Target: HTH hxlR-type domain-containing protein, from Bacteroidota

Target sequence: MENIEKRCPVEVAVELLGGKWKLPIIHALVKNSPKRFKELEREITGITPTVLTAQLRMLESARLVKREVYATVPPTVEYSLTDLGKSTQVMILELEKWGAFYQHTKSALDDAV

Starting binder sequence: MEKKYTLEEVKEALGSRLDQYYDYLTDELQENGGLLTKEEIIKVFSKLDKKALEAAEKAFKKQ

Every statement about binding here comes from computation, structures and outcomes alike; nothing has been measured.

## Design 1: K61E

The starting binder is the first running best. The edit swaps a positive side chain for a negative one at position 61, in the binder's helix 4. Lys61 has no steady contact with the target.

The prediction shows no real change, and the running best stays as it is. Glu61 has no steady target contact either. The likely reason is simply that this position sits away from the interface, so even a reversal of charge matters little.

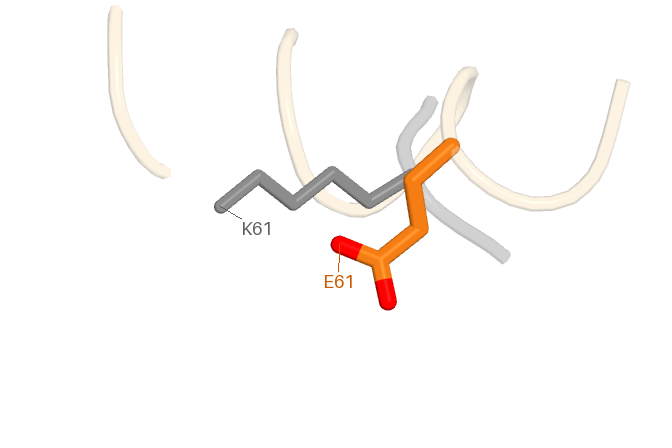
Close-up of K61E, with the old side chain in gray and the new one in orange; no target residue is close enough to be drawn. Here and below, any dashes link polar atoms that lie close in one sampled model; only those that persist from model to model count as bonds in the text.

## Design 2: Q30K

Position 30 is in the binder's helix 2. Gln30 hydrogen-bonds to the target's Arg36 and Thr76, reaches the backbone of Pro74 and Pro75, and rests against Pro74. The edit replaces this neutral polar side chain with a longer, positively charged one.

The modelled interaction gets much weaker, and the edit is dropped. The model offers no dependable placement for Lys30, so its contacts can't be read. One plausible reason is charge: a lysine here would bring a second positive group near the target's Arg36, where glutamine brought none.

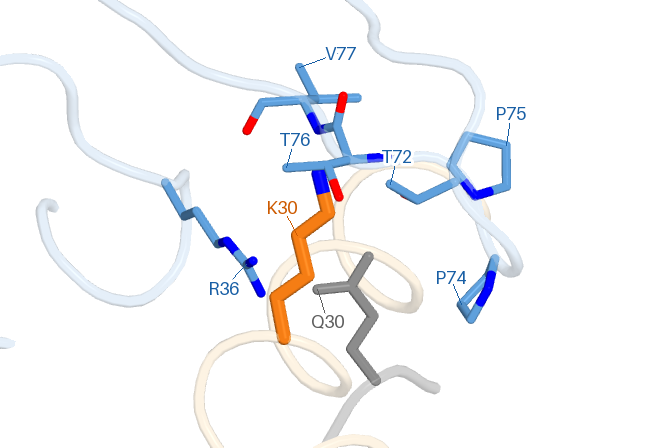
Close-up of Q30K, laid onto the earlier design's pose, with the target's Arg36, Thr72, Pro74, Pro75, Thr76 and Val77.

## Design 3: D19N, D49N

Two edits each turn an aspartate into its neutral amide. Asp19, in helix 2, hydrogen-bonds to the target's Arg57 through its own backbone. Asp49, in a loop, only grazes the target's Thr50.

This design falls far behind the running best in the prediction, which remains unchanged. Neither asparagine gets a reliable modelled position. The earlier contacts don't explain so large a loss: one came from the backbone, which both residues have, and the other was slight. Nor can the effect be assigned to either edit alone.

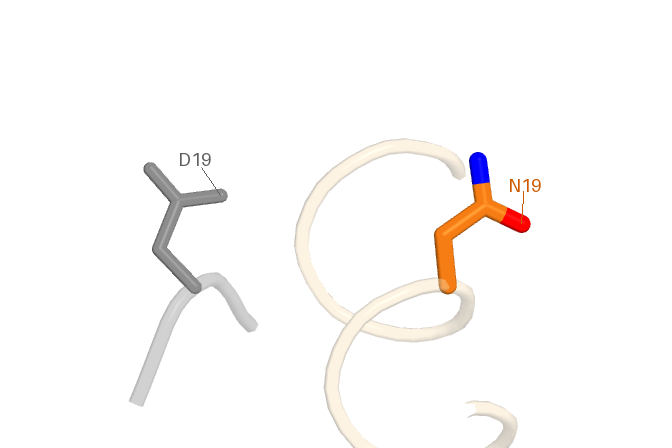
Close-up of D19N, laid onto the earlier design's pose; no target residue is close enough to be drawn.

## Design 4: T26V, Q30S

Both edits are in helix 2. Thr26 lightly touches the target's Pro74, Pro75 and Val77. Gln30 has the hydrogen bonds and the Pro74 contact described above. The edits exchange a polar threonine for a greasy valine of similar size, and a long amide for a short hydroxyl.

The modelled interaction gets stronger, so both edits are carried forward. Val26 keeps the same light contacts, while Ser30 merely brushes Arg36 and Pro74. The backbone hydrogen bond from Asp19 to Arg57 also disappears. On a contact count this should look like a loss, so the contacts leave the gain unexplained. Valine's better match to a greasy patch may contribute, but the two edits aren't separated.

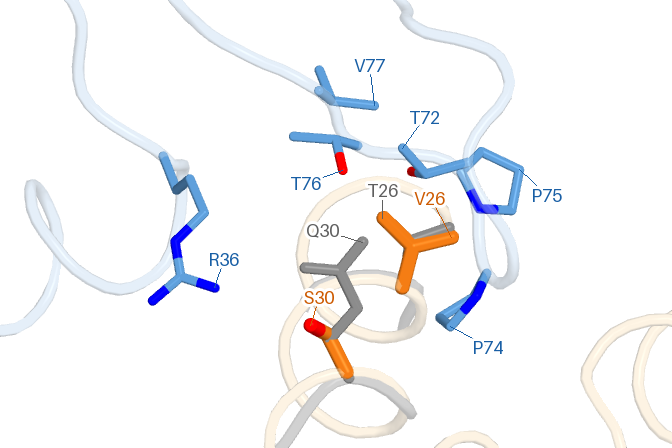
Close-up of Q30S and T26V, with the target's Arg36, Thr72, Pro74, Pro75, Thr76 and Val77.

## Design 5: L7V, L29M

Here one greasy side chain replaces another at two places. Leu7, in helix 1, lies against the target's Pro75; Leu29, in helix 2, lies against Pro74.

The pair comes out ahead in the prediction and becomes the running best. Val7 still meets Pro75, and Met29 still meets Pro74. Val26, unedited here, now settles more firmly against Pro75. A slightly better fit among nonpolar surfaces is a reasonable inference, though neither edit can be credited on its own.

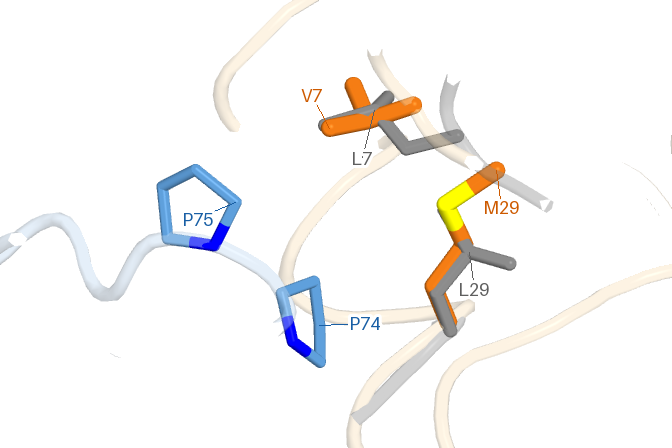
Close-up of L7V and L29M, with the target's Pro74 and Pro75.

## Design 6: Y22R

Tyr22, in helix 2, lays its aromatic ring against the target's Pro75 and Val77. The edit puts a long, positively charged side chain there.

Predicted binding drops sharply, and Tyr22 stays. Arg22 has no placement the model can stand behind. The probable cause is the loss of an aromatic surface facing two nonpolar target residues, with a charge put in its place.

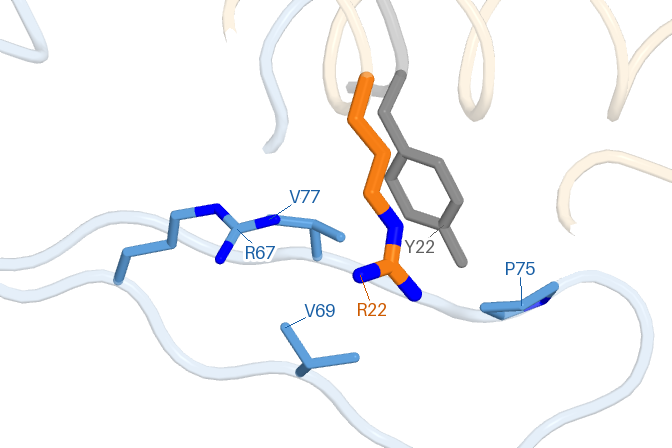
Close-up of Y22R, with the target's Arg67, Val69, Pro75 and Val77.

## Design 7: V26E, E28Q

Val26 sits against the target's Pro75, and Glu28 forms a salt bridge with the target's Lys38. One edit adds a negative charge; the other removes one. Both positions are in helix 2.

The result is a large predicted loss, and neither edit is kept. No trustworthy pose comes back for Glu26 or Gln28. Both changes look unfavorable on paper, since one places charge beside a proline and the other gives up an ionic partner for Lys38. Their shares of the loss can't be told apart.

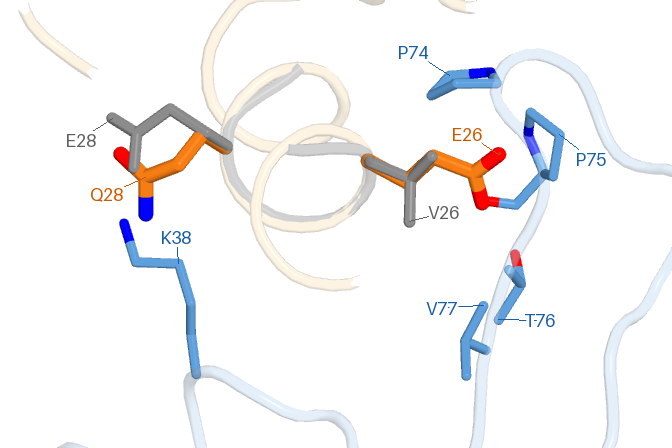
Close-up of V26E and E28Q, laid onto the earlier design's pose, with the target's Lys38, Pro74, Pro75, Thr76 and Val77.

## Design 8: Y22F, E31L

The first edit removes only the hydroxyl from Tyr22, which rests on the target's Pro75 and Val77. The second replaces Glu31, also in helix 2, which forms salt bridges with the target's Lys38 and Arg42 and lies along Lys38.

The modelled interaction gets weaker, and the running best stands. Phe22 retains both of its predecessor's contacts, whereas Leu31 has only a faint touch on Lys38. That points toward the lost charge pairing at position 31, but the paired edits leave this an inference.

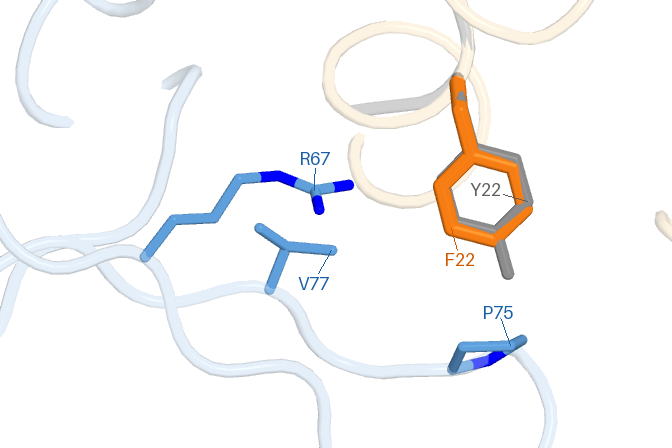
Close-up of Y22F, with the target's Arg67, Pro75 and Val77.

## Design 9: Y24F

Tyr24, in helix 2, lies against the target's Phe37, Lys38 and Pro49. The edit removes its hydroxyl and keeps the ring.

The two versions are level in the prediction, so Tyr24 remains. Phe24 meets the same three residues, and Ser30 now leans on Pro74. The ring probably does most of the work at this position, with the hydroxyl adding little.

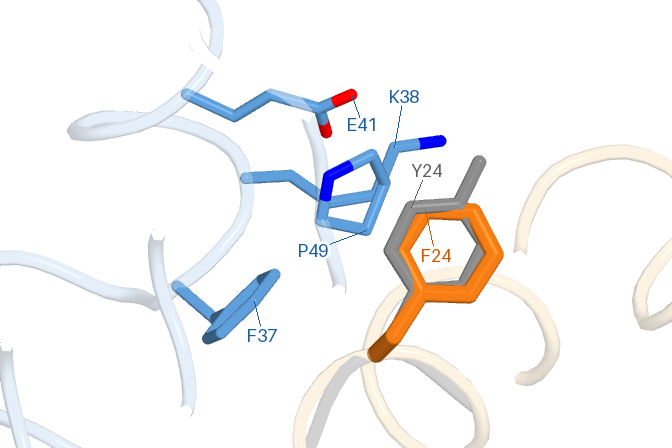
Close-up of Y24F, with the target's Phe37, Lys38, Glu41 and Pro49.

## Design 10: S30D

Ser30 makes only light contact with the target's Arg36 and Pro74. The edit introduces a negative charge at this helix 2 position.

Predicted binding is essentially unchanged, and serine stays in the running best. Asp30 does form a salt bridge with Arg36 and rests against Pro74. The new contacts are real in the model but bring no visible gain; perhaps the cost of stripping water from two charged groups offsets the attraction.

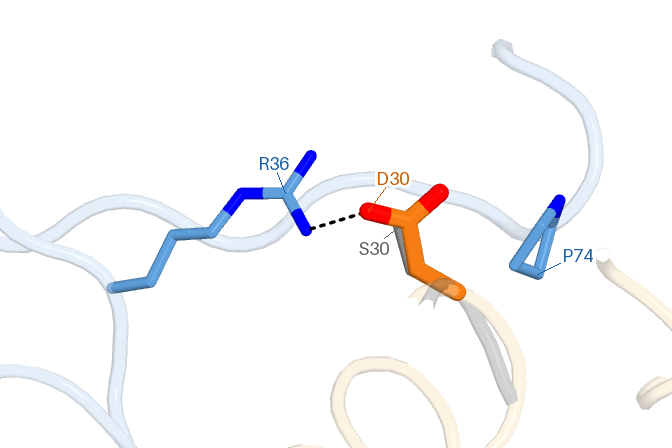
Close-up of S30D, with the target's Arg36 and Pro74.

## Design 11: Y22L, S30W

Tyr22 still covers the target's Pro75 and Val77, and Ser30 still brushes Arg36 and Pro74. The edits replace an aromatic ring with a smaller greasy chain at 22, and a very small side chain with a very large one at 30.

This design lands far behind in the prediction and goes no further. Neither new residue is placed with any confidence. Loss of the ring at 22 and crowding at 30 are both possible reasons, and the design can't choose between them.

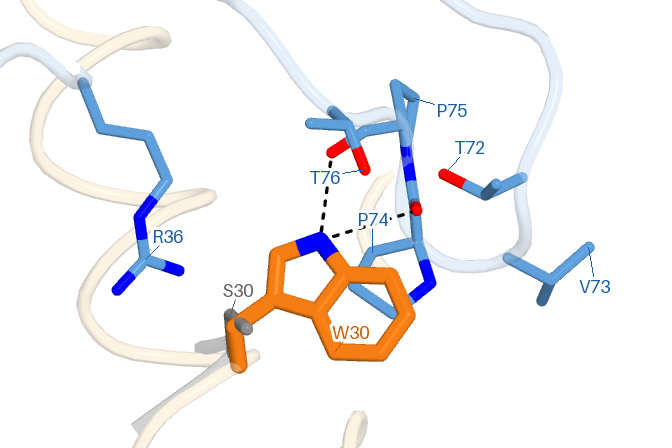
Close-up of S30W, with the target's Arg36, Thr72, Val73, Pro74, Pro75 and Thr76.

## Design 12: Q20V, E31L

Gln20, in helix 2, has slight contact with the target's Thr53 and Arg57. Glu31 pairs with Lys38 and Arg42. Both edits put a nonpolar side chain where a polar or charged one was.

The design comes out behind in the prediction, so both original residues stay. Val20 keeps the same slight contacts, while Leu31 only skims Lys38. Elsewhere, Ser30 gains contact with Pro74, and Asp23 no longer lies against Tyr79. Losing the negative charge at 31 again seems the likelier cause, although Q20V and the shift at Asp23 may play a part.

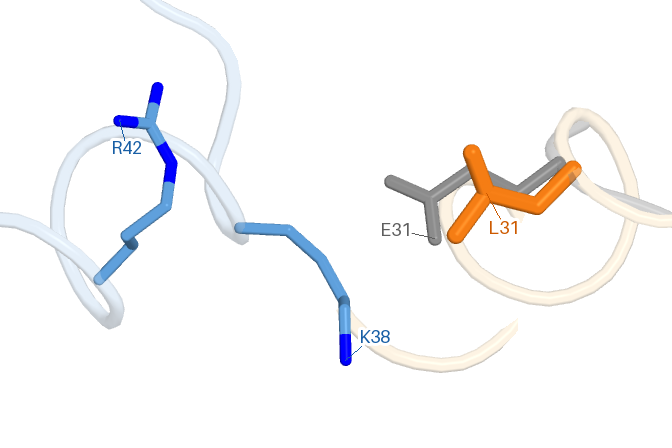
Close-up of E31L, with the target's Lys38 and Arg42.

## Design 13: Y22E, E28D

Tyr22 rests on the target's Pro75 and Val77; Glu28 has its salt bridge with Lys38. The edits place a negative charge at 22 and shorten the acid at 28.

The predicted interaction weakens greatly, and the running best is untouched. The model settles on no reliable position for either residue. Replacing a ring with a charge against nonpolar neighbors is a likely contributor, but the shorter acid may matter too.

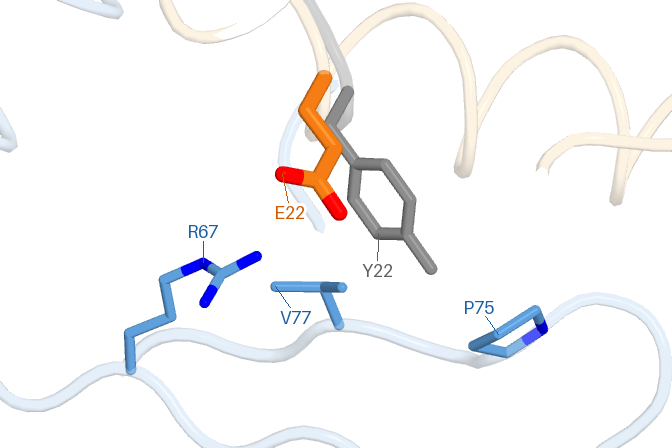
Close-up of Y22E, with the target's Arg67, Pro75 and Val77.

## Design 14: L48Y

Leu48, in helix 3, lies against the target's Pro49, and its backbone hydrogen-bonds to Thr50. The edit exchanges its greasy chain for a larger aromatic one with a hydroxyl.

The modelled interaction gets stronger, and Tyr48 joins the running best. It keeps the contact with Pro49 and the backbone hydrogen bond, and its side chain now also covers Thr50. As the only edit, it earns the credit; the broader contact surface is the likely reason.

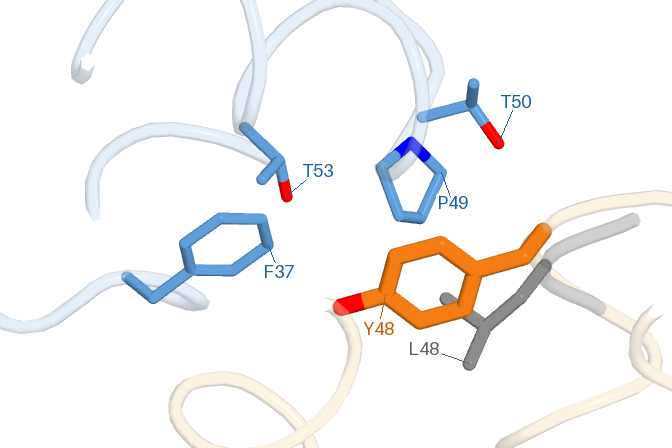
Close-up of L48Y, with the target's Phe37, Pro49, Thr50 and Thr53.

## Design 15: Y22I, D23Q

Tyr22 covers the target's Pro75 and Val77. Its neighbor Asp23 forms a salt bridge with Arg67, hydrogen-bonds to Tyr79, and also touches Phe37 and Val77. The edits remove the ring at 22 and the negative charge at 23.

Predicted binding falls a long way, and both edits are left out. Neither Ile22 nor Gln23 has a pose worth reading. The lost ring and the lost partner for Arg67 are both credible causes, with no way here to weigh one against the other.

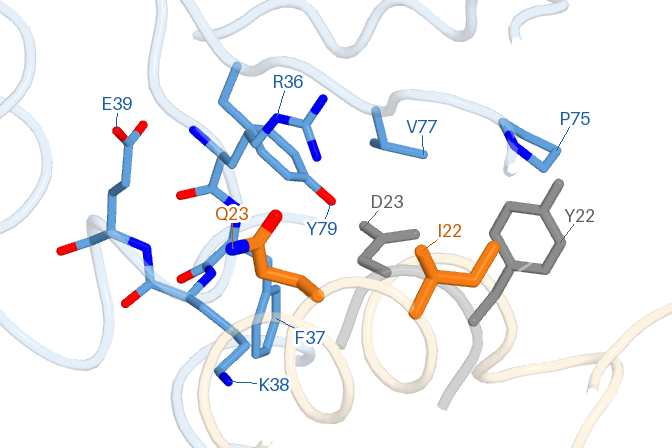
Close-up of D23Q and Y22I, laid onto the earlier design's pose, with the target's Arg36, Phe37, Lys38, Glu39, Pro75, Val77 and Tyr79.

## Design 16: Y24V, G34Y

Tyr24 lies against the target's Phe37, Lys38 and Pro49. Gly34, in a loop, just reaches Pro74. One edit takes an aromatic ring away, and the other adds one.

The design comes out far behind in the prediction, and the running best holds. Val24 touches only Phe37, while Tyr34 gains contact with Val73 and Pro74, and Val26 now meets Val77. The new contacts don't make up for the loss. The small side chain at 24 covers less of the target, a likely reason, though G34Y could also do harm.

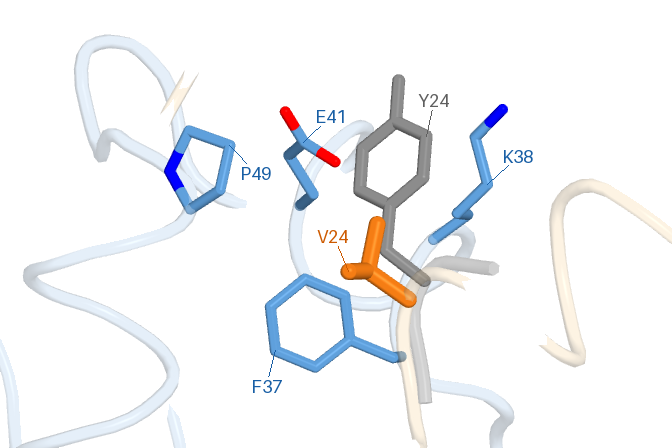
Close-up of Y24V, with the target's Phe37, Lys38, Glu41 and Pro49.

## The final design

The overall best is the design that took in L48Y. It also carries L7V, T26V, L29M and Q30S, and its predicted binding is far stronger than the starting binder's.

Final binder sequence: MEKKYTVEEVKEALGSRLDQYYDYLVDEMSENGGLLTKEEIIKVFSKYDKKALEAAEKAFKKQ

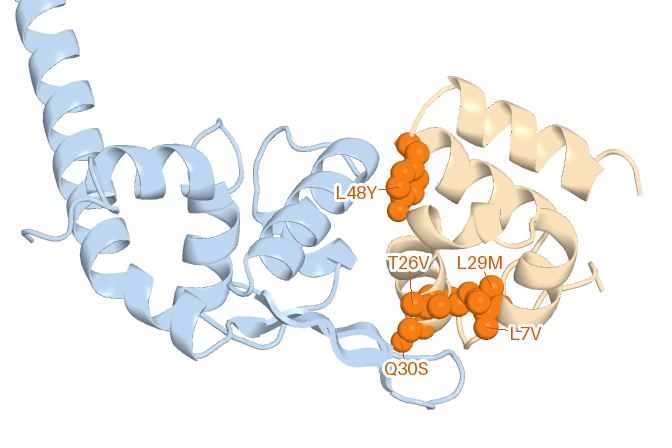
The whole final complex, with the target in pale blue, the binder in pale orange and the side chains that differ from the start as orange spheres.

## What this target wants from a binder

The predictions favor a helix 2 that offers both rings and acids. At 22, an aromatic ring suits the target's Pro75 and Val77: arginine alone is far worse, and glutamate, leucine and isoleucine all appear in failing pairs. Phenylalanine keeps the contacts, but was tried only alongside E31L. At 24, tyrosine and phenylalanine are equivalent against Phe37, Lys38 and Pro49; valine looks poor, with G34Y as a complication.

Acids face the target's positive residues: Asp23 meets Arg67, Glu28 meets Lys38, and Glu31 meets Lys38 and Arg42. Keeping them is the safer choice, although every edit to them came with another. Both designs with leucine at 31 are weaker.

Around Pro74 and Pro75, modest nonpolar side chains at 7, 26 and 29 are favored as part of winning pairs, and a charge at 26 is best avoided. Position 30 accepts serine or aspartate but not lysine; tryptophan remains doubtful. At 48, tyrosine is the clearest single gain, covering Pro49 and Thr50. Position 61 appears free to vary.